# Reshaping a minibinder against a CutC homolog

The surface this binder covered had a hydrophobic patch between a helix and a beta sheet, a strand edge available for backbone pairing, and charged residues around the rim. It belonged to the copper homeostasis protein CutC homolog from Strongyloidea.

Target sequence: MIRPRSGDFIYTGDEIDVMLEDLRAMKGIGVTGFVFGVLNSSGALDEANCCRLIQAARPLRCTLHRAFDLVKDWKTALELAAKLGFKAILTSGQAATAMDGARRLKKMQEAAEDRLQIMAGPLKLT

Starting 64-residue binder: MDPLEAFLNRMSPEDRERFLAIRERRREEGEYPTAEEIEEVMDIQAKLGYPHVVALPSPNPSDQ

A model of the two together, with the target as the first chain:
């Protein structure tokens, strides 16, 4: 069975190469930034591959998408995202309810300070 | 043809209108797209075959 993309945001080296090719092609059409996210099998951001994508996107702004909601330790992932150069994180706050999510989002933005923006997204039911 | 126009022409008329509306709002306000706008662009781009890396509309294409 061949899958064209991973639903868990873990990508093979060949899939990362395709993402890099797509990113480079889209830079040429006059865009303001990119959105992506890569995880490893340990439940953390894939530092090496996120770095590759961010460097390929420079100087355009990168946003980490809802893959962030799947990490095991959001504080560690947030710090790594800032270190890597993401400027925003799209997240629902890693919570089952909107109220718990709102509290978590506030703490995430406090931890981020002015390094990156926490962007509140709606819960997705799939 | 302008590469952005070629990209837009691949979209359905409805999706193109949504994409351009986001660009116009960002042009007027000069801000990065909202979370809802990013989700909308992600949905549009998945239909075009770019679900893994999503490109966001520029409010001022001449600055890119």
């Amino acid at each position: 069975m061949i899958r064209p993309r991973s639903g868990d945001f873990i990508y093979t080296g060949d899939e990362i190469d395709v993402m890099l090719e797509d990113l480079r092609a889209m830079k040429g059409i006059g865009v303001t930034g990119f959105v992506f996210g890569v995880l490893n099998s340990s439940g953390a951001l894939d530092e090496a591959n996120c770095c590759r994508l961010i460097q390929a996107a420079r100087p355009l702004r990168c946003t980490l998408h809802r893959a962030f909601d799947l990490v095991k330790d959001w504080k560690t992932a947030l710090e790594l995202a800032a270190k890597l150069g993401f400027k925003a994180i799209l997240t629902s706050g890693q919570a089952a309810t909107a109220m718990d999510g709102a509290r978590r989002l506030k703490k995430m933005q406090e931890a981020a300070e002015d390094r990156l923006q926490i962007m509140a997204g709606p819960l997705k039911l799939t | 043809m302008d590469p952005l126009e070629a990209f837009l022409n691949r979209m359905s008329p409805e999706d193109r209108e949504r994409f351009l509306a986001i660009r116009e709002r960002r042009r007027e306000e000069g801000e990065y797209p909202t979370a809802e706008e990013i989700e909308e662009v992600m949905d549009i781009q998945a239909k075009l075959g770019y679900p893994h890396v999503v490109a966001l509309p520029s409010p001022n294409p001449s600055d890119q």

A short binder strand, Val54 to Leu56, paired with the target between Thr32 and Val35, while helices and loops covered the surroundings. Each trial altered the parent, meaning the best design so far. All structures and binding effects here are model predictions, and experiments might show otherwise.

## 1. Y32W and V54T

Binder Tyr32 lay against target Arg61 and hydrogen-bonded to Thr63, while binder Val54 paired with target Val35. Predicted affinity held steady, and the parent stayed. Tryptophan traded the hydrogen bond for contact with target Thr32, perhaps an even exchange, and threonine preserved the backbone pairing.

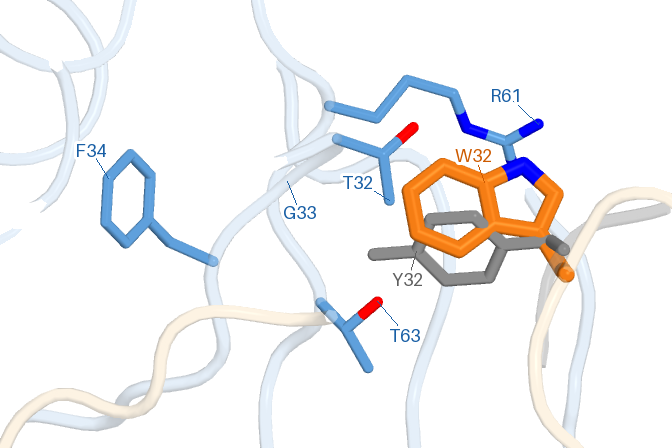
Y32W near target Thr32, Arg61 and Thr63, with the old side chain gray, the new one orange and target residues blue. These views use one predicted model apiece and draw its polar contacts as dashes; the text counts only contacts that most of the models share.

## 2. Y32L, P33K and A35P

Besides Tyr32, this trial replaced binder Pro33, which grazed target Met119, and Ala35, which rested against it. The variant came out behind in the prediction and was dropped. It could not be placed reliably, so no contacts explained the loss.

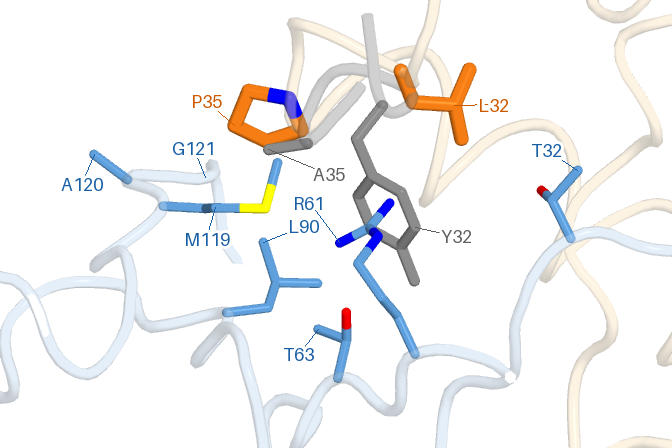
A35P and Y32L near target Arg61, Thr63 and Met119.

## 3. P33Y and P51K

Binder Pro33 skimmed target Met119, and binder Pro51 leaned on target Arg5. Predicted affinity hardly moved, and neither change was kept. Tyrosine made only glancing contacts and lysine no lasting ones, suggesting that the Arg5 contact mattered little.

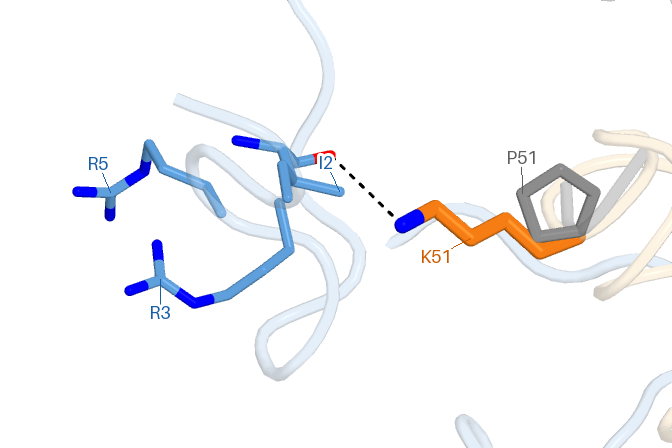
P51K near target Ile2, Arg3 and Arg5.

## 4. E39K, H52Q and Q64Y

Binder Glu39 formed salt bridges with target Arg66 and Lys124, binder His52 hydrogen-bonded to target Tyr11, and the terminal Gln64 had no stable partner. Predicted affinity fell sharply, and the set was discarded. No dependable binding geometry emerged. Placing lysine beside two positive residues was a plausible cause, though it was never tested alone.

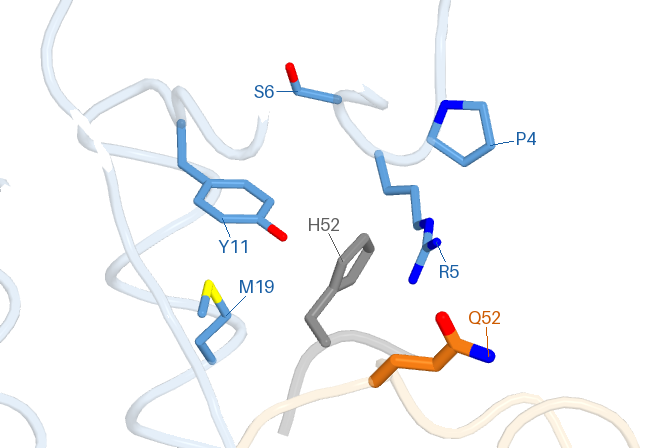
H52Q near target Tyr11 and Met19, with the variant overlaid on the parent's pose.

## 5. V53I

Binder Val53 sat among target Met19, Leu23, Met26, Phe34 and Phe36. The change was computed to be neutral and was not kept. Isoleucine met the same residues, so this hydrophobic pocket apparently had room for another carbon.

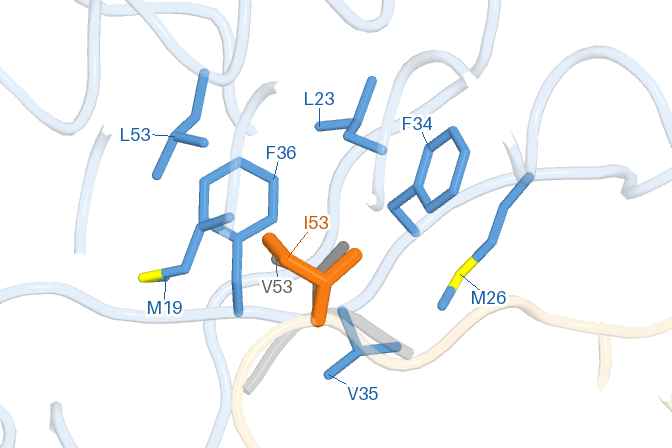
V53I among target Met19, Leu23, Met26, Phe34 and Phe36.

## 6. R26M

Arg26, in the binder's second helix, had no consistent target contact. Predicted affinity rose, and the variant became the parent. Methionine only brushed target Thr32, too little to explain the gain.

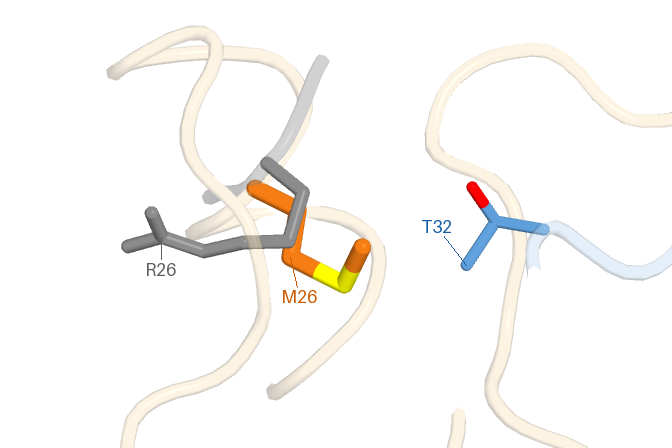
R26M beside target Thr32.

## 7. M26I, I38L and Y50N

Binder Met26 brushed target Thr32, binder Ile38 lay on target Val35 and Met119, and binder Tyr50 met target Asp22. The set was computed to be unfavorable and was dropped. Isoleucine lost Thr32, leucine lost Val35, and asparagine exchanged Asp22 for a hydrogen bond to target Ser6. Reduced packing may have outweighed that bond.

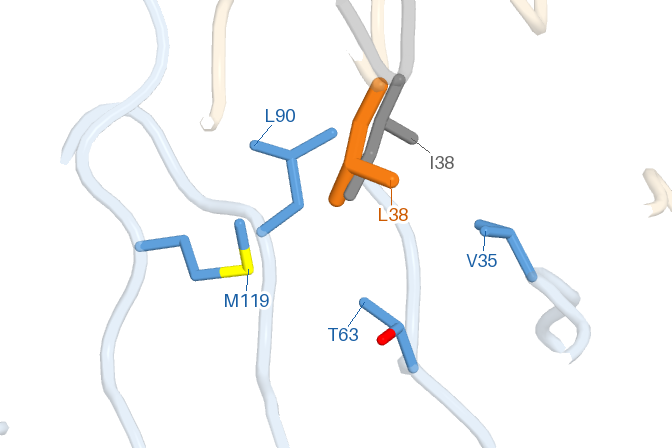
I38L near target Val35 and Met119.

## 8. Y32F, I38F and G49H

Binder Tyr32 and Ile38 both touched target Met119, alongside their earlier partners, and the backbone of binder Gly49 hydrogen-bonded to target Arg3. Predicted affinity was far lower, so the parent stood. The variant's placement was uncertain, though crowding at position 38 or losing glycine's flexibility could have contributed.

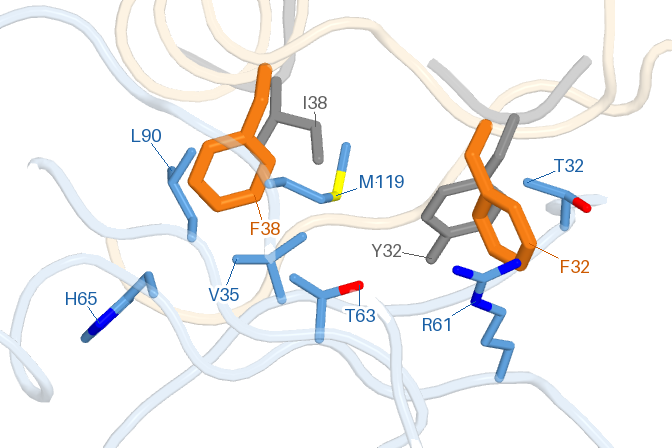
Y32F and I38F near target Val35, Arg61 and Met119, with the variant overlaid on the parent's pose.

## 9. V53I, V54T and S58N

Binder Val53 occupied the pocket, its neighbor Val54 paired with target Val35, and binder Ser58 touched target Val31 and Thr32. This trio came out ahead in the prediction and was carried forward. The pocket contacts and pairing persisted, while asparagine touched Val31. The first two changes had appeared in neutral trials, so the gain may have come from S58N or from the combination.

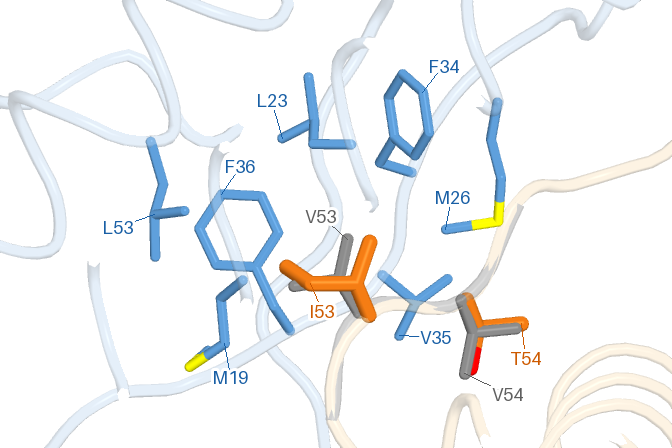
V53I and V54T near target Phe34, Val35 and Phe36.

## 10. L4M and V41L

Binder Leu4 only just reached target Ile29, and binder Val41 had no regular target partner. Predicted affinity was higher, and both changes joined the parent. Methionine settled against Ile29 and leucine stayed off the target, while binder Ala35 loosened from target Met119. Closer packing on Ile29 may have helped, but neither change was isolated.

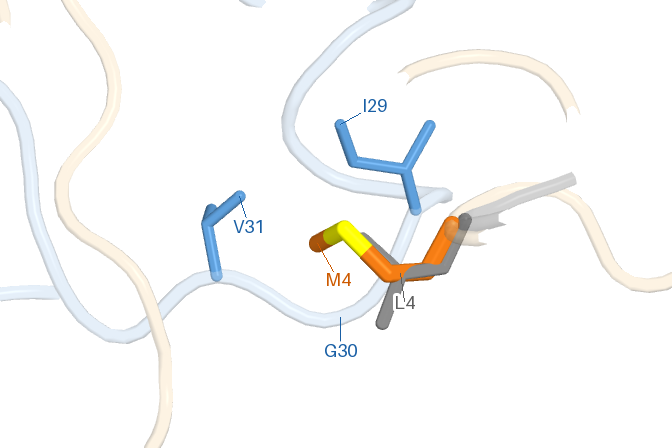
L4M near target Ile29, Gly30 and Val31.

## 11. N58P

In this parent, binder Asn58 rested against target Val31 and Thr32. Predicted affinity fell, so asparagine stayed. Proline merely grazed those residues and target Gly30, perhaps because its rigid ring kept the loop from settling.

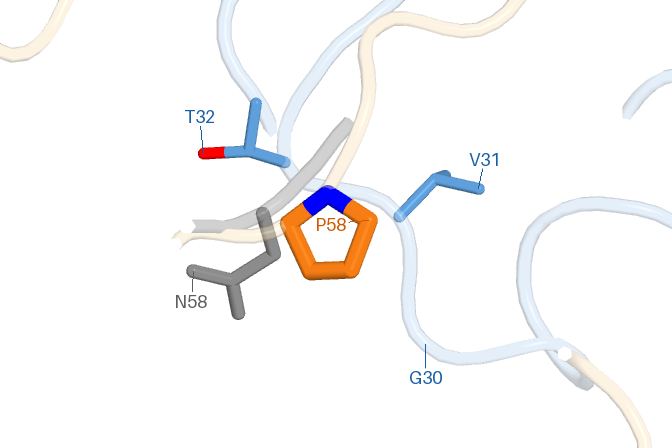
N58P beside target Gly30, Val31 and Thr32.

## 12. M4L, E40I and T54V

Binder Met4 contacted target Ile29, binder Glu40 had no lasting target contact, and binder Thr54 paired with target Val35. The variant came out behind in the prediction and was set aside. The pairing survived, but leucine scarcely reached Ile29, and binder Ile53 lost target Met26. Looser packing along that target helix was a possible cause.

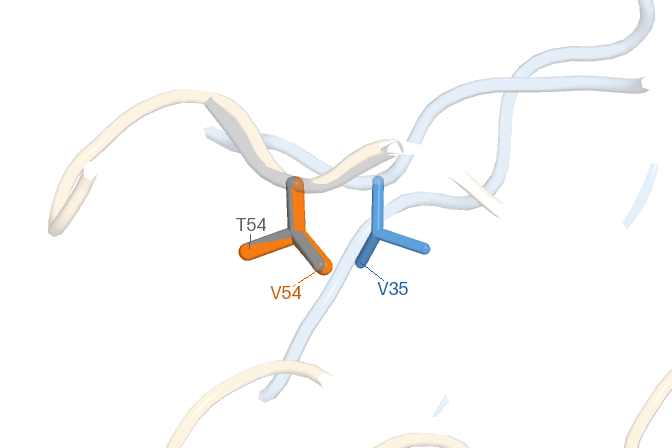
T54V beside target Val35.

## 13. M4W and Y50V

Binder Met4 touched target Ile29, while binder Tyr50 covered target Asp22 and Met26. Predicted affinity was lower, and the parent remained. Tryptophan reached both Ile29 and target Met26, but valine lost the tyrosine's contacts, and binder Ile53 and Asn58 each lost a partner. Those losses probably outweighed the added reach.

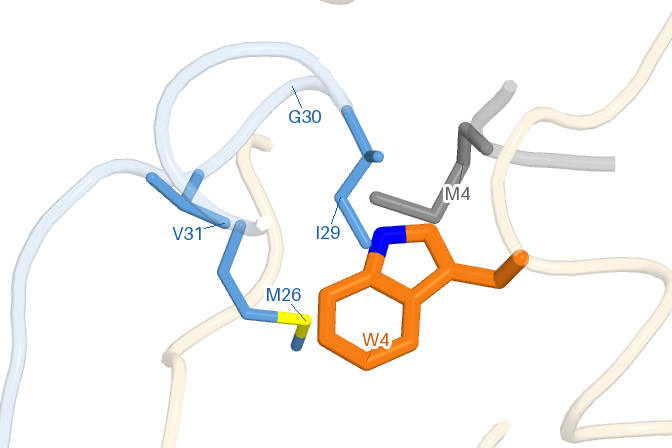
M4W near target Met26 and Ile29.

## 14. P61A

Pro61, in the binder's tail, made no persistent target contact. Predicted affinity was essentially unchanged, and proline was retained. Alanine also stayed free, and a new contact between binder Pro59 and target Thr32 seemingly added little.

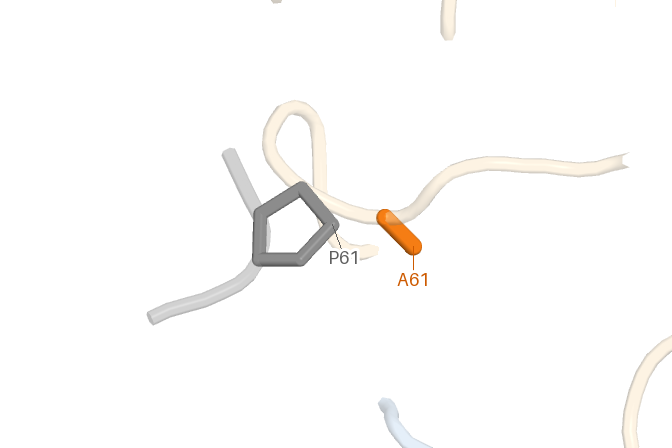
P61A, with no target residue close enough to draw.

## 15. Y32W and P61A

Binder Tyr32 touched target Arg61 and Met119 and hydrogen-bonded to Thr63, while binder Pro61 remained unengaged. The pair came out level in the prediction and was not adopted. Tryptophan again swapped the hydrogen bond for target Thr32, and binder Ile53 lost target Met26. The broader ring may have offset these losses.

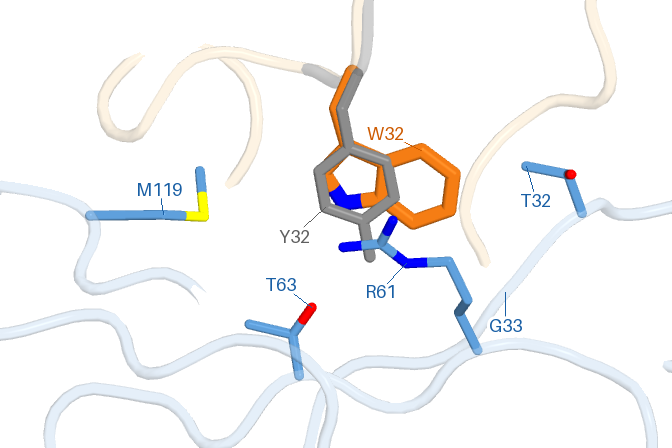
Y32W near target Thr32, Arg61, Thr63 and Met119.

## 16. Y32F and A35G

Binder Tyr32 had the same partners, and binder Ala35 lightly touched target Leu90 and Met119 through Gly121. The changes were computed to be about neutral, leaving the parent in place. Phenylalanine kept Arg61 and Met119 and added target Ala88, glycine's contacts stayed faint, and binder Ile38 gained target Leu90. The ring seemed to matter more than its hydroxyl.

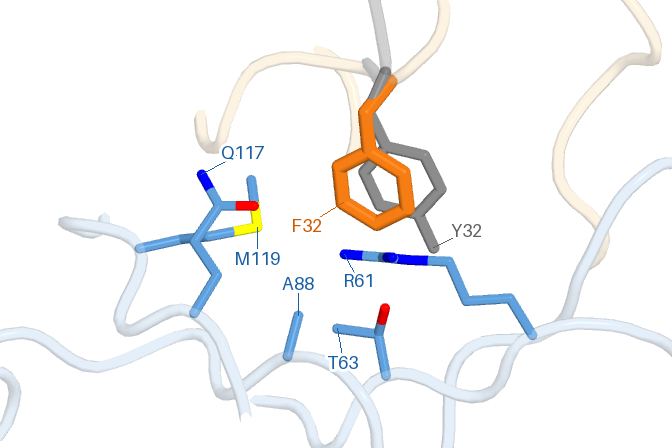
Y32F near target Arg61, Thr63, Ala88 and Met119.

## 17. I53R

Binder Ile53 filled the pocket formed by target Met19, Leu23, Met26, Phe34 and Phe36. Predicted affinity fell steeply, and the change was rejected. Arginine gave up those contacts for a salt bridge with target Asp22, and binder Tyr50 lost target Met26. A charge pair apparently could not replace hydrophobic burial.

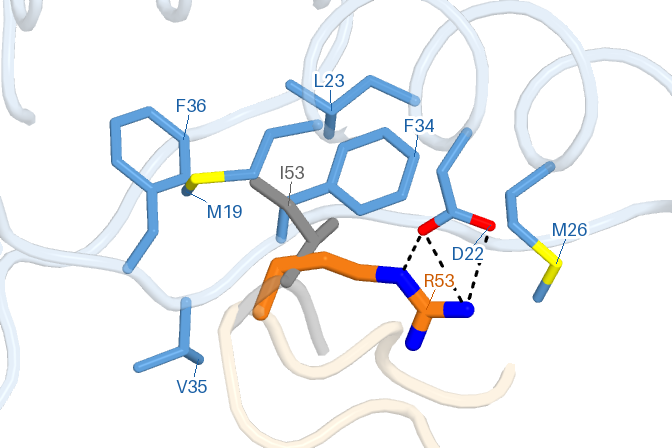
I53R near target Met19, Asp22, Leu23, Met26 and Phe34.

## What this target wants from a binder

The best design came from trial 10 and carried L4M, R26M, V41L, V53I, V54T and S58N. Its predicted affinity was far higher than the starting binder's, and its interface was modelled with confidence.

Final sequence: MDPMEAFLNRMSPEDRERFLAIRERMREEGEYPTAEEIEELMDIQAKLGYPHITALPNPNPSDQ

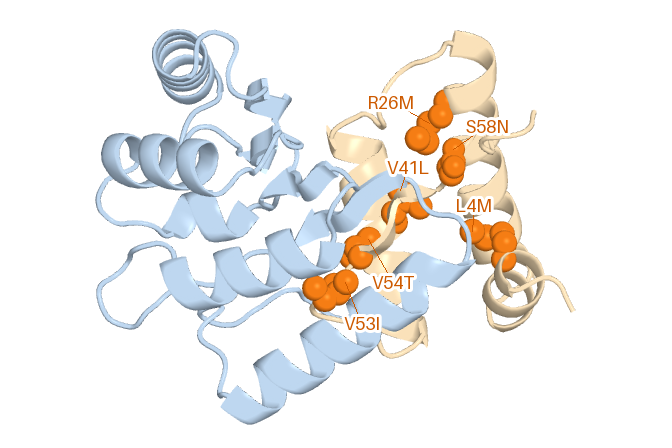
The final complex, with the target pale blue, the binder pale orange and side chains that differ from the start as orange spheres.

The predictions favored a branched hydrophobic residue at binder position 53, followed by a strand paired with the target's backbone, where position 54 accepted valine or threonine. Position 32 tolerated tyrosine, phenylalanine or tryptophan against target Arg61, suggesting that an aromatic ring suits that spot.

Evidence from combined changes was less direct. It favored keeping binder Ile38 on target Val35 and Met119, acidic Glu39 opposite target Arg66, the large Tyr50 over target Asp22 and Met26, and His52 bonded to target Tyr11. At the edges, it supported Met4 against target Ile29 and Asn58 beside target Val31. Binder Met26 was favored on its own, for unclear reasons.

The clearest things to avoid, by these predictions, were arginine at binder position 53 and proline at 58. Charge reversal at 39, leucine or phenylalanine at 38, and smaller residues at 50 also deserve caution, since each appeared only in combinations with lower predicted affinity.